Designing a minibinder against epidermin decarboxylase

Our target is epidermin decarboxylase from Bacillota, with this sequence: MYGKLLICATASINVININHYIVELKQHFDEVNILFSPSSKNFINTDVLKLFCDNLYDEIKDPLLNHINIVENHEYILVLPASANTINKIANGICDNLLTTVCLTGYQKLFIFPNMNIRMWGNPFLQKNIDLLKNNDVKVYSPDMNKSFEISSGRYKNNITMPNIENVLNFVLNNEKRPLD

We start from this minibinder: SPVLTPAKRAELLRRLGDGDYDGFSDELVDDYHAILASTDRFSPAEIDGRTAQLRRELNEIIRIVKERRQQ

Here is the predicted structure of the unmutated complex.
């Protein structure tokens, strides 16, 4: 058992079956908790999500939520999936909501799983921000690429795909060996 | 009292044990919505109790499969 895991849900979360991810992660962690950005709430049925997760942090429903307490209560903080916007905010120290404030405060526990359009992934300003994060010991997963069929063009195209849980677990566990002073 | 029939519970254990996480979660969402829709048979307080019970039964199934994998 690997302790308590926090998923920071960004707007990109609509591309995964979050209930599936939570169920599988709960096979390995003591708790799986969710923190929403304001933008992600439009894509998630929170009543259904409460069935699966252990705790759900919503800064609008609970204005007493404290980013320091949230960071201290978790061994692992995952941004999964991480949008380009969120990556850029984290790399530049922007704390414009509870999610970005938790990411700033807990950067030493942070695991970022990028997911975005391949053209956005190729953007040099984004890649500079990813390099900056990696150079400061923030763990950033290298996205998988797969061919997917594009109906509009009738052709296969390379796209960034979501990591399966095995890849998430291997990345998190292989990078936890570096204790923070 | 249990919300899941023994047959449903056994199927959910099988799906989770086999790594069919999509099938597992989708069936539980269906069971949850069926409870919410049972207003002709249960009061609002009884429906709340039944959703809480479903969550406990879900967590028990998750723990059983987790323990089997860690054996």
């Amino acid at each position: 058992m690997y302790g308590k895991l926090l998923i920071c849900a960004t707007a990109s979360i609509n591309v995964i079956n979050i209930n599936h991810y939570i169920v599988e992660l709960k096979q390995h962690f003591d708790e799986v908790n969710i923190l929403f950005s304001p933008s992600s709430k439009n894509f998630i049925n929170t009543d259904v999500l409460k069935l699966f997760c252990d705790n759900l942090y919503d800064e609008i429903k609970d204005p007493l939520l404290n980013h320091i307490n949230i960071v201290e209560n978790h061994e692992y903080i995952l941004v999964l999936p991480a949008s380009a916007n969120t990556i850029n905010k984290i790399a530049n120290g922007i704390c414009d909501n509870l999610l970005t404030t938790v990411c700033l405060t807990g950067y030493q526990k942070l695991f970022i799983f990028p997911n975005m359009n391949i053209r956005m992934w190729g953007n040099p300003f984004l890649q500079k921000n990813i390099d900056l994060l990696k150079n400061n010991d923030v763990k950033v997963y290298s996205p998988d690429m797969n061919k997917s069929f594009e109906i509009s063009s009738g052709r296969y195209k390379n796209n960034i795909t979501m990591p399966n849980i095995e890849n998430v677990l291997n990345f998190v566990l292989n990078n936890e060996k570096r204790p923070l002073d | 009292s249990p919300v899941l029939t023994p047959a449903k519970r056994a199927e959910l254990l099988r799906r989770l044990g086999d790594g069919d996480y999509d099938g597992f979660s989708d069936e539980l969402v269906d069971d949850y919505h069926a409870i919410l829709a049972s207003t002709d048979r249960f009061s609002p307080a009884e429906i709340d109790g039944r959703t809480a019970q479903l969550r406990r039964e879900l967590n028990e199934i998750i723990r059983i499969v987790k323990e089997r994998r860690q054996q």

Every structure and outcome here is a computed prediction about the binding interface, and none has been measured.

Were the binder to take on D22->R, the predicted result would be a large improvement in binding. In the binder's second helix, D22 hydrogen-bonds to the target's H20 and lies against it. Arginine keeps the packing on H20, but its hydrogen bond goes to the target's N17. The longer side chain may reach a better partner, though reversing the charge could also matter. This mutant becomes the parent, the design on which we build.

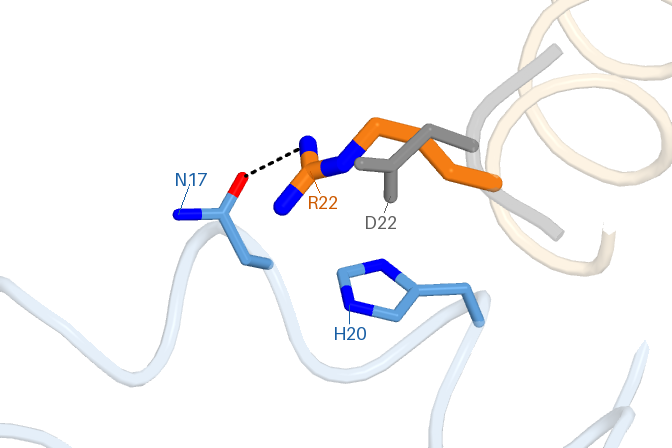
D22->R beside the target's N17 and H20, with the old side chain in gray, the new one in orange and target residues in blue. Throughout, dashed lines are the polar contacts of just the one model drawn; the text goes by what most predictions agree on, which may be fewer bonds.

The V65->N mutant shows far poorer predicted binding. The binder's V65, in the third helix, only grazes the target's Q27, and with asparagine there the complex cannot be modelled reliably. So faint a contact hardly explains the loss. Asparagine is a poor helix former, so the cost may lie within the binder. We keep the parent.

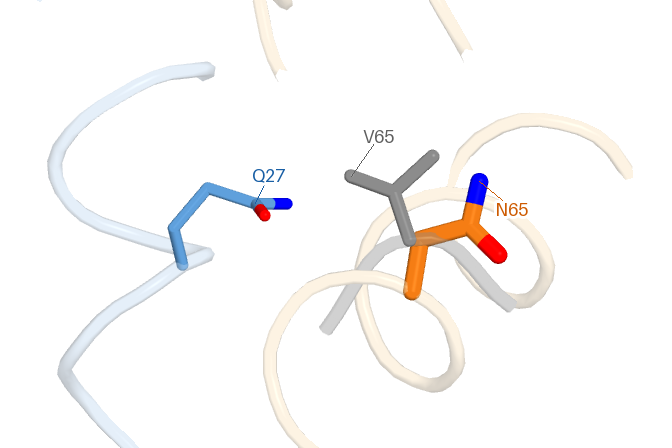
V65->N overlaid on the parent's pose, near the target's Q27.

With L4->F, the binder is predicted to hold the target far less tightly than the parent does. L4 sits in a loop near the binder's N-terminus and has no lasting contact with the target, yet phenylalanine leaves the binding arrangement uncertain. The contacts offer no explanation, and we leave L4 alone.

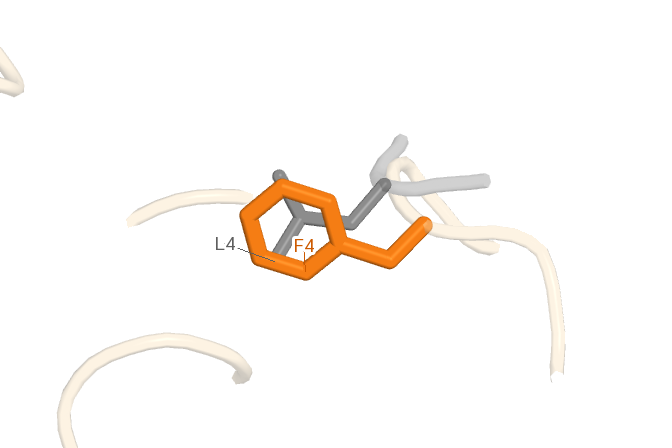
L4->F overlaid on the parent's pose, with no target residue near enough to draw.

Binding after L58->V + N59->Q + V65->N is computed to be far weaker. All three positions are in the binder's third helix. In the parent, L58 rests on the target's L51, N59 hydrogen-bonds to its K26, and V65 brushes its Q27. The mutant has no dependable placement and is dropped. Since V65->N was already damaging alone, we cannot tell what the other two replacements contribute.

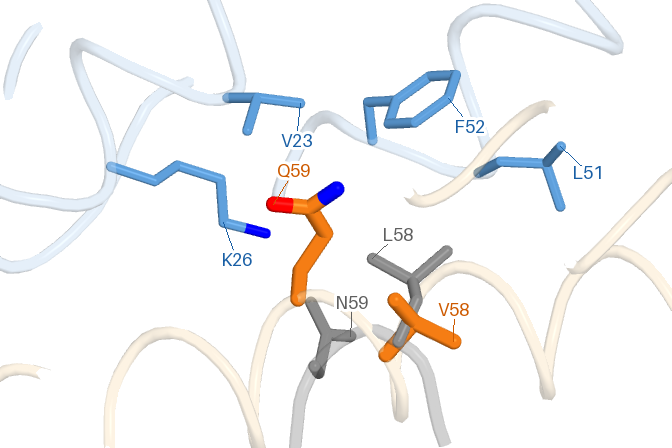
L58->V + N59->Q overlaid on the parent's pose, with the target's V23, K26, L51 and F52.

For N59->Q alone, the bottom line is much poorer predicted binding. Glutamine keeps the amide that the binder's N59 offers to the target's K26 and carries it one carbon farther out. That sounds mild, but the model no longer settles on a trustworthy complex. Perhaps the extra reach fits badly in this parent, which we retain.

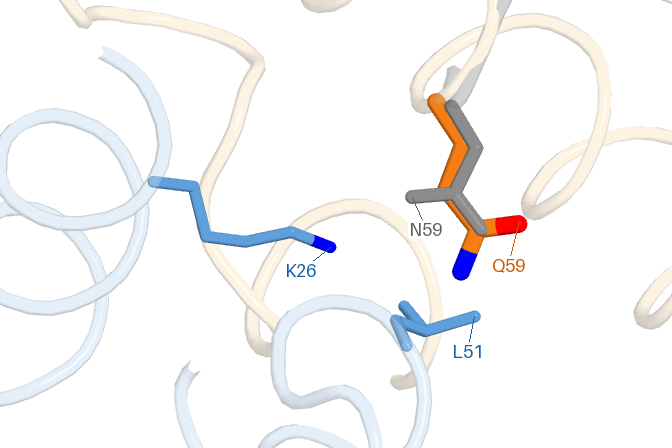
N59->Q overlaid on the parent's pose, near the target's K26 and L51.

Incorporating R22->Q + L58->I + N59->R is expected to reduce affinity sharply. These replacements alter the binder residues that meet the target's N17 and H20, its L51, and its K26, respectively, and no reliable complex emerges. Arginine at 59 would put a positive charge near that lysine, but we cannot divide the blame among three changes. The parent stays.

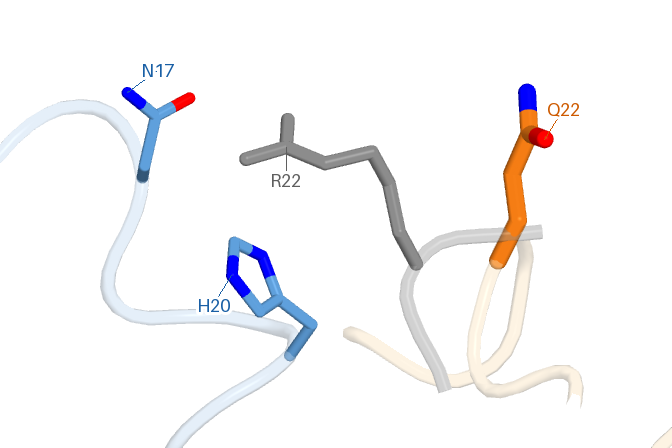
R22->Q overlaid on the parent's pose, beside the target's N17 and H20.

Were the binder to adopt V29->E, we would expect a clear loss of binding. V29, in the binder's second helix, lies against the target's F52. Glutamate gives up that contact and leans on the target's V48 instead. Both target residues are hydrophobic, so a carboxylate is probably a poor exchange for a small nonpolar side chain. We keep valine.

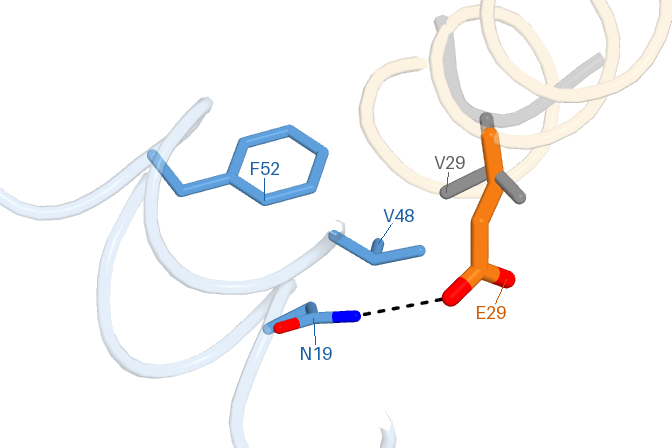
V29->E with the target's N19, V48 and F52.

The L58->I mutant shows much weaker binding in the prediction. The binder's L58 touches the target's L51, and with isoleucine the docking becomes doubtful. The two side chains are equally large and similarly hydrophobic, but isoleucine branches closer to the backbone. Shape therefore seems to matter here, and leucine stays.

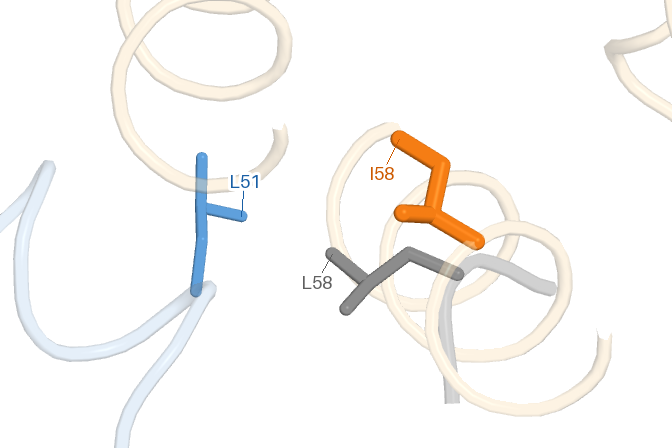
L58->I overlaid on the parent's pose, next to the target's L51.

The mutant carrying F24->M + L58->W + I62->L is predicted to bind far less tightly than the parent. The binder's F24 rested on the target's V23, whereas methionine finds no stable partner. Tryptophan at 58 trades the target's L51 for V23 and F52. I62 lay against the target's K26, while leucine only skims V23, K26 and Q27.

Elsewhere, the binder's D26 gains a hydrogen bond to the target's H20, and its L28 reaches the target's L51. But its S25 loses contact with the target's N19, and its R69 loses a hydrogen bond to Q27. The bulky tryptophan may be shifting the interface, though it is not tested alone. New contacts need not make up for old ones, and we discard this mutant.

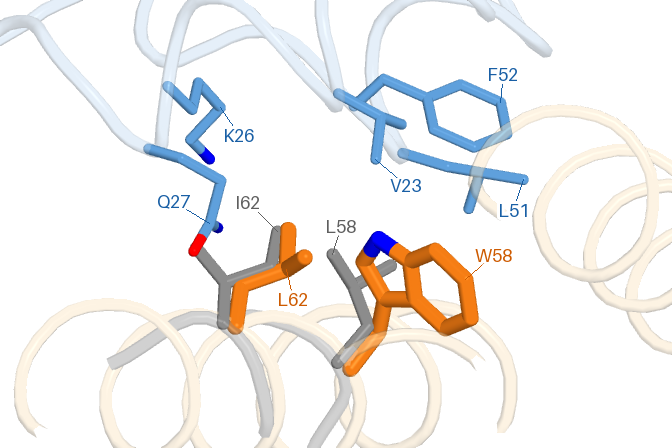
L58->W + I62->L among the target's V23, K26, Q27, L51 and F52.

Modelled binding after L54->F is far weaker. L54, in the binder's third helix, is another side chain resting on the target's L51. With phenylalanine, the binder cannot be placed with any certainty. A rigid ring may be too bulky for this spot, so we stay with the parent.

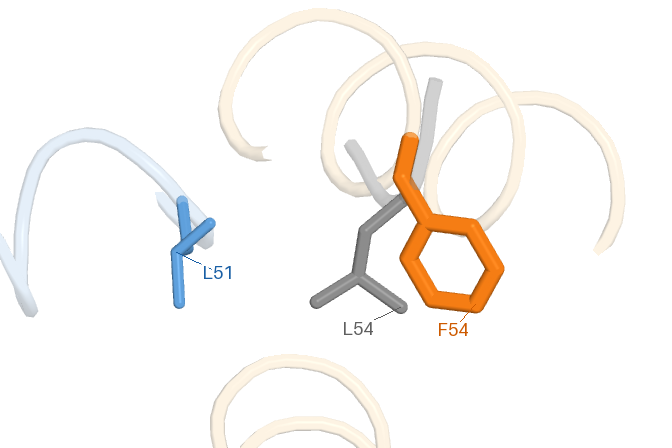
L54->F overlaid on the parent's pose, beside the target's L51.

The verdict on S25->P + L54->N + Q70->M is much poorer predicted binding. In the parent, S25 nestles against the target's N19, H20 and F52, L54 meets its L51, and Q70, at the end of the third helix, meets its M1. The mutant gives no credible complex and is set aside. Proline could disturb the second helix, and asparagine removes a hydrophobic partner for L51, but neither effect is isolated.

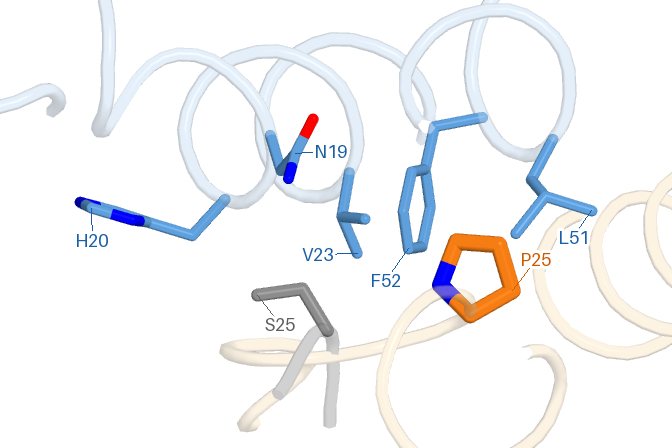
S25->P overlaid on the parent's pose, with the target's N19, H20, V23, L51 and F52.

Incorporating S25->V + L28->V + N59->Q is predicted to give a clear boost in affinity. The binder's V25 meets the target's N19, H20 and F52 as serine did, but with more nonpolar surface. V28 keeps leucine's contact with F52. Q59 retains the hydrogen bond to the target's K26 and adds bonds to the backbone of L51 and F52.

Other binder residues respond too. F24 reaches the target's F52, K66 gains a backbone hydrogen bond to Q27, and R69 now lies against Q27. Meanwhile R22 stops packing against the target's H20, and L58 leaves its L51. Remember that N59->Q alone was strongly unfavorable. The valines may let the helices sit where glutamine's reach is useful, but the credit belongs to the combination. All three replacements pass into the new parent.

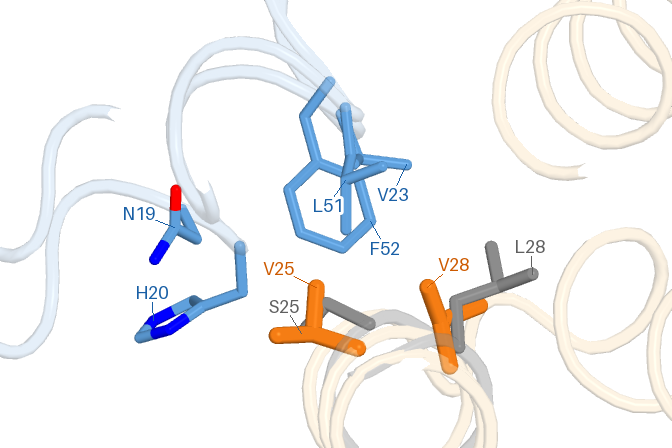
S25->V + L28->V with the target's N19, H20, V23, L51 and F52.

Were this new parent to take on V65->N, the computed result would be a large loss of binding. The binder's V65 still makes only a glancing contact with the target's Q27, and asparagine again leaves the complex unresolved. The same result in two parents fits a structural role for this position, without proving one. Valine remains.

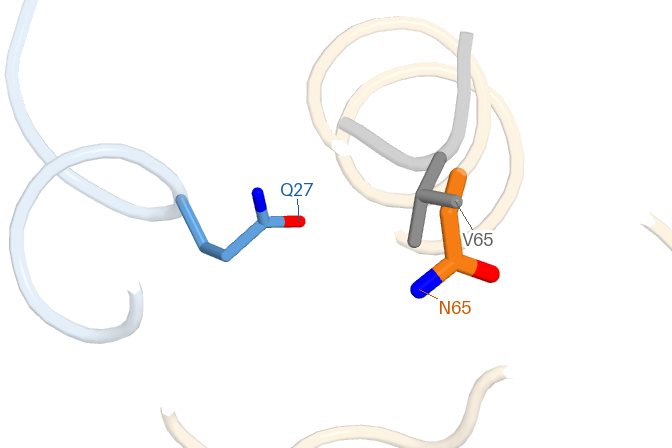
V65->N overlaid on the new parent's pose, near the target's Q27.

The V29->E mutant of this parent shows far poorer predicted binding. The binder's V29 still rests on the target's F52, and this time glutamate yields no convincing arrangement at all. Both tests suggest that this hydrophobic patch tolerates a negative charge badly, and we keep the parent.

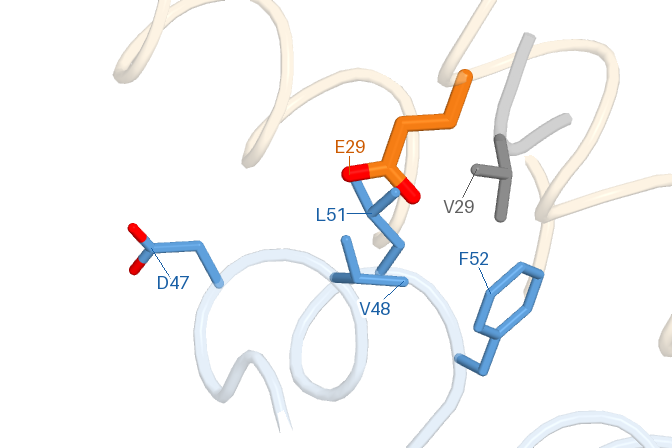
V29->E overlaid on the new parent's pose, with the target's D47, V48, L51 and F52.

With T51->I, the binder is predicted to hold the target about as tightly as the parent does. Position 51 in the binder's third helix makes only marginal contact with the target's L51, whether it is threonine or isoleucine. The binder's R22 regains its packing on the target's H20, with no evident benefit. Extra hydrophobicity probably achieves little so far out on the rim, and we do not carry it forward.

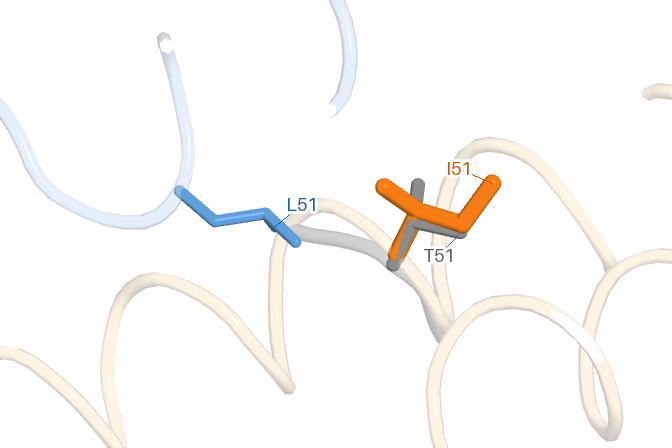
The binder's T51->I near the target's L51.

The best design overall carries D22->R + S25->V + L28->V + N59->Q. It has a confidently modelled interface and is predicted to bind far better than the starting design. Here is its sequence: SPVLTPAKRAELLRRLGDGDYRGFVDEVVDDYHAILASTDRFSPAEIDGRTAQLRRELQEIIRIVKERRQQ

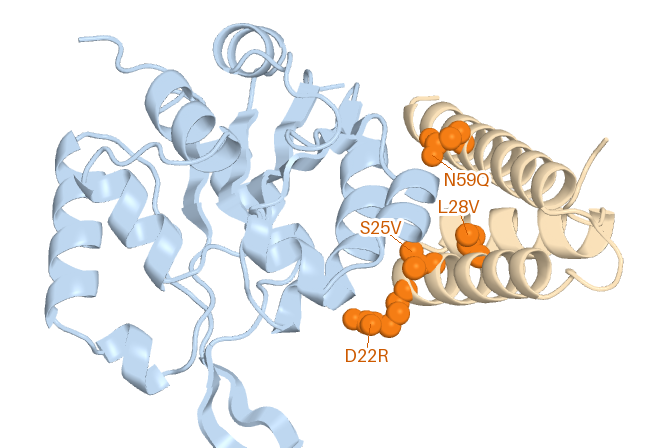
The whole final complex, with the target in pale blue, the binder in pale orange and side chains that differ from the start as orange spheres.

So what does this target want? The predictions favor nonpolar cover for its V23, V48, L51 and F52, supplied by the binder's second helix. Aromatic Y21, F24 and Y32 flank compact valines at 25, 28 and 29, all three of which meet F52. Arginine is favored over aspartate at binder position 22, although it is not among the final design's steady contacts.

From the third helix, the predictions favor long hydrogen-bonding side chains. R55 engages the target's backbone at K50, C53 and D54. Q59, favored only alongside the two new valines, bonds to K26 and the backbone of L51 and F52. K66 and R69 hold the region around the target's Q27, while the binder's I62 rests on K26 and its Q70 on M1.

The predictions argue against glutamate at binder position 29, asparagine at 65, phenylalanine at 4 or 54, and isoleucine at 58. They favor keeping those original side chains, even the ones that scarcely meet the target, and judging each replacement together with its neighbors.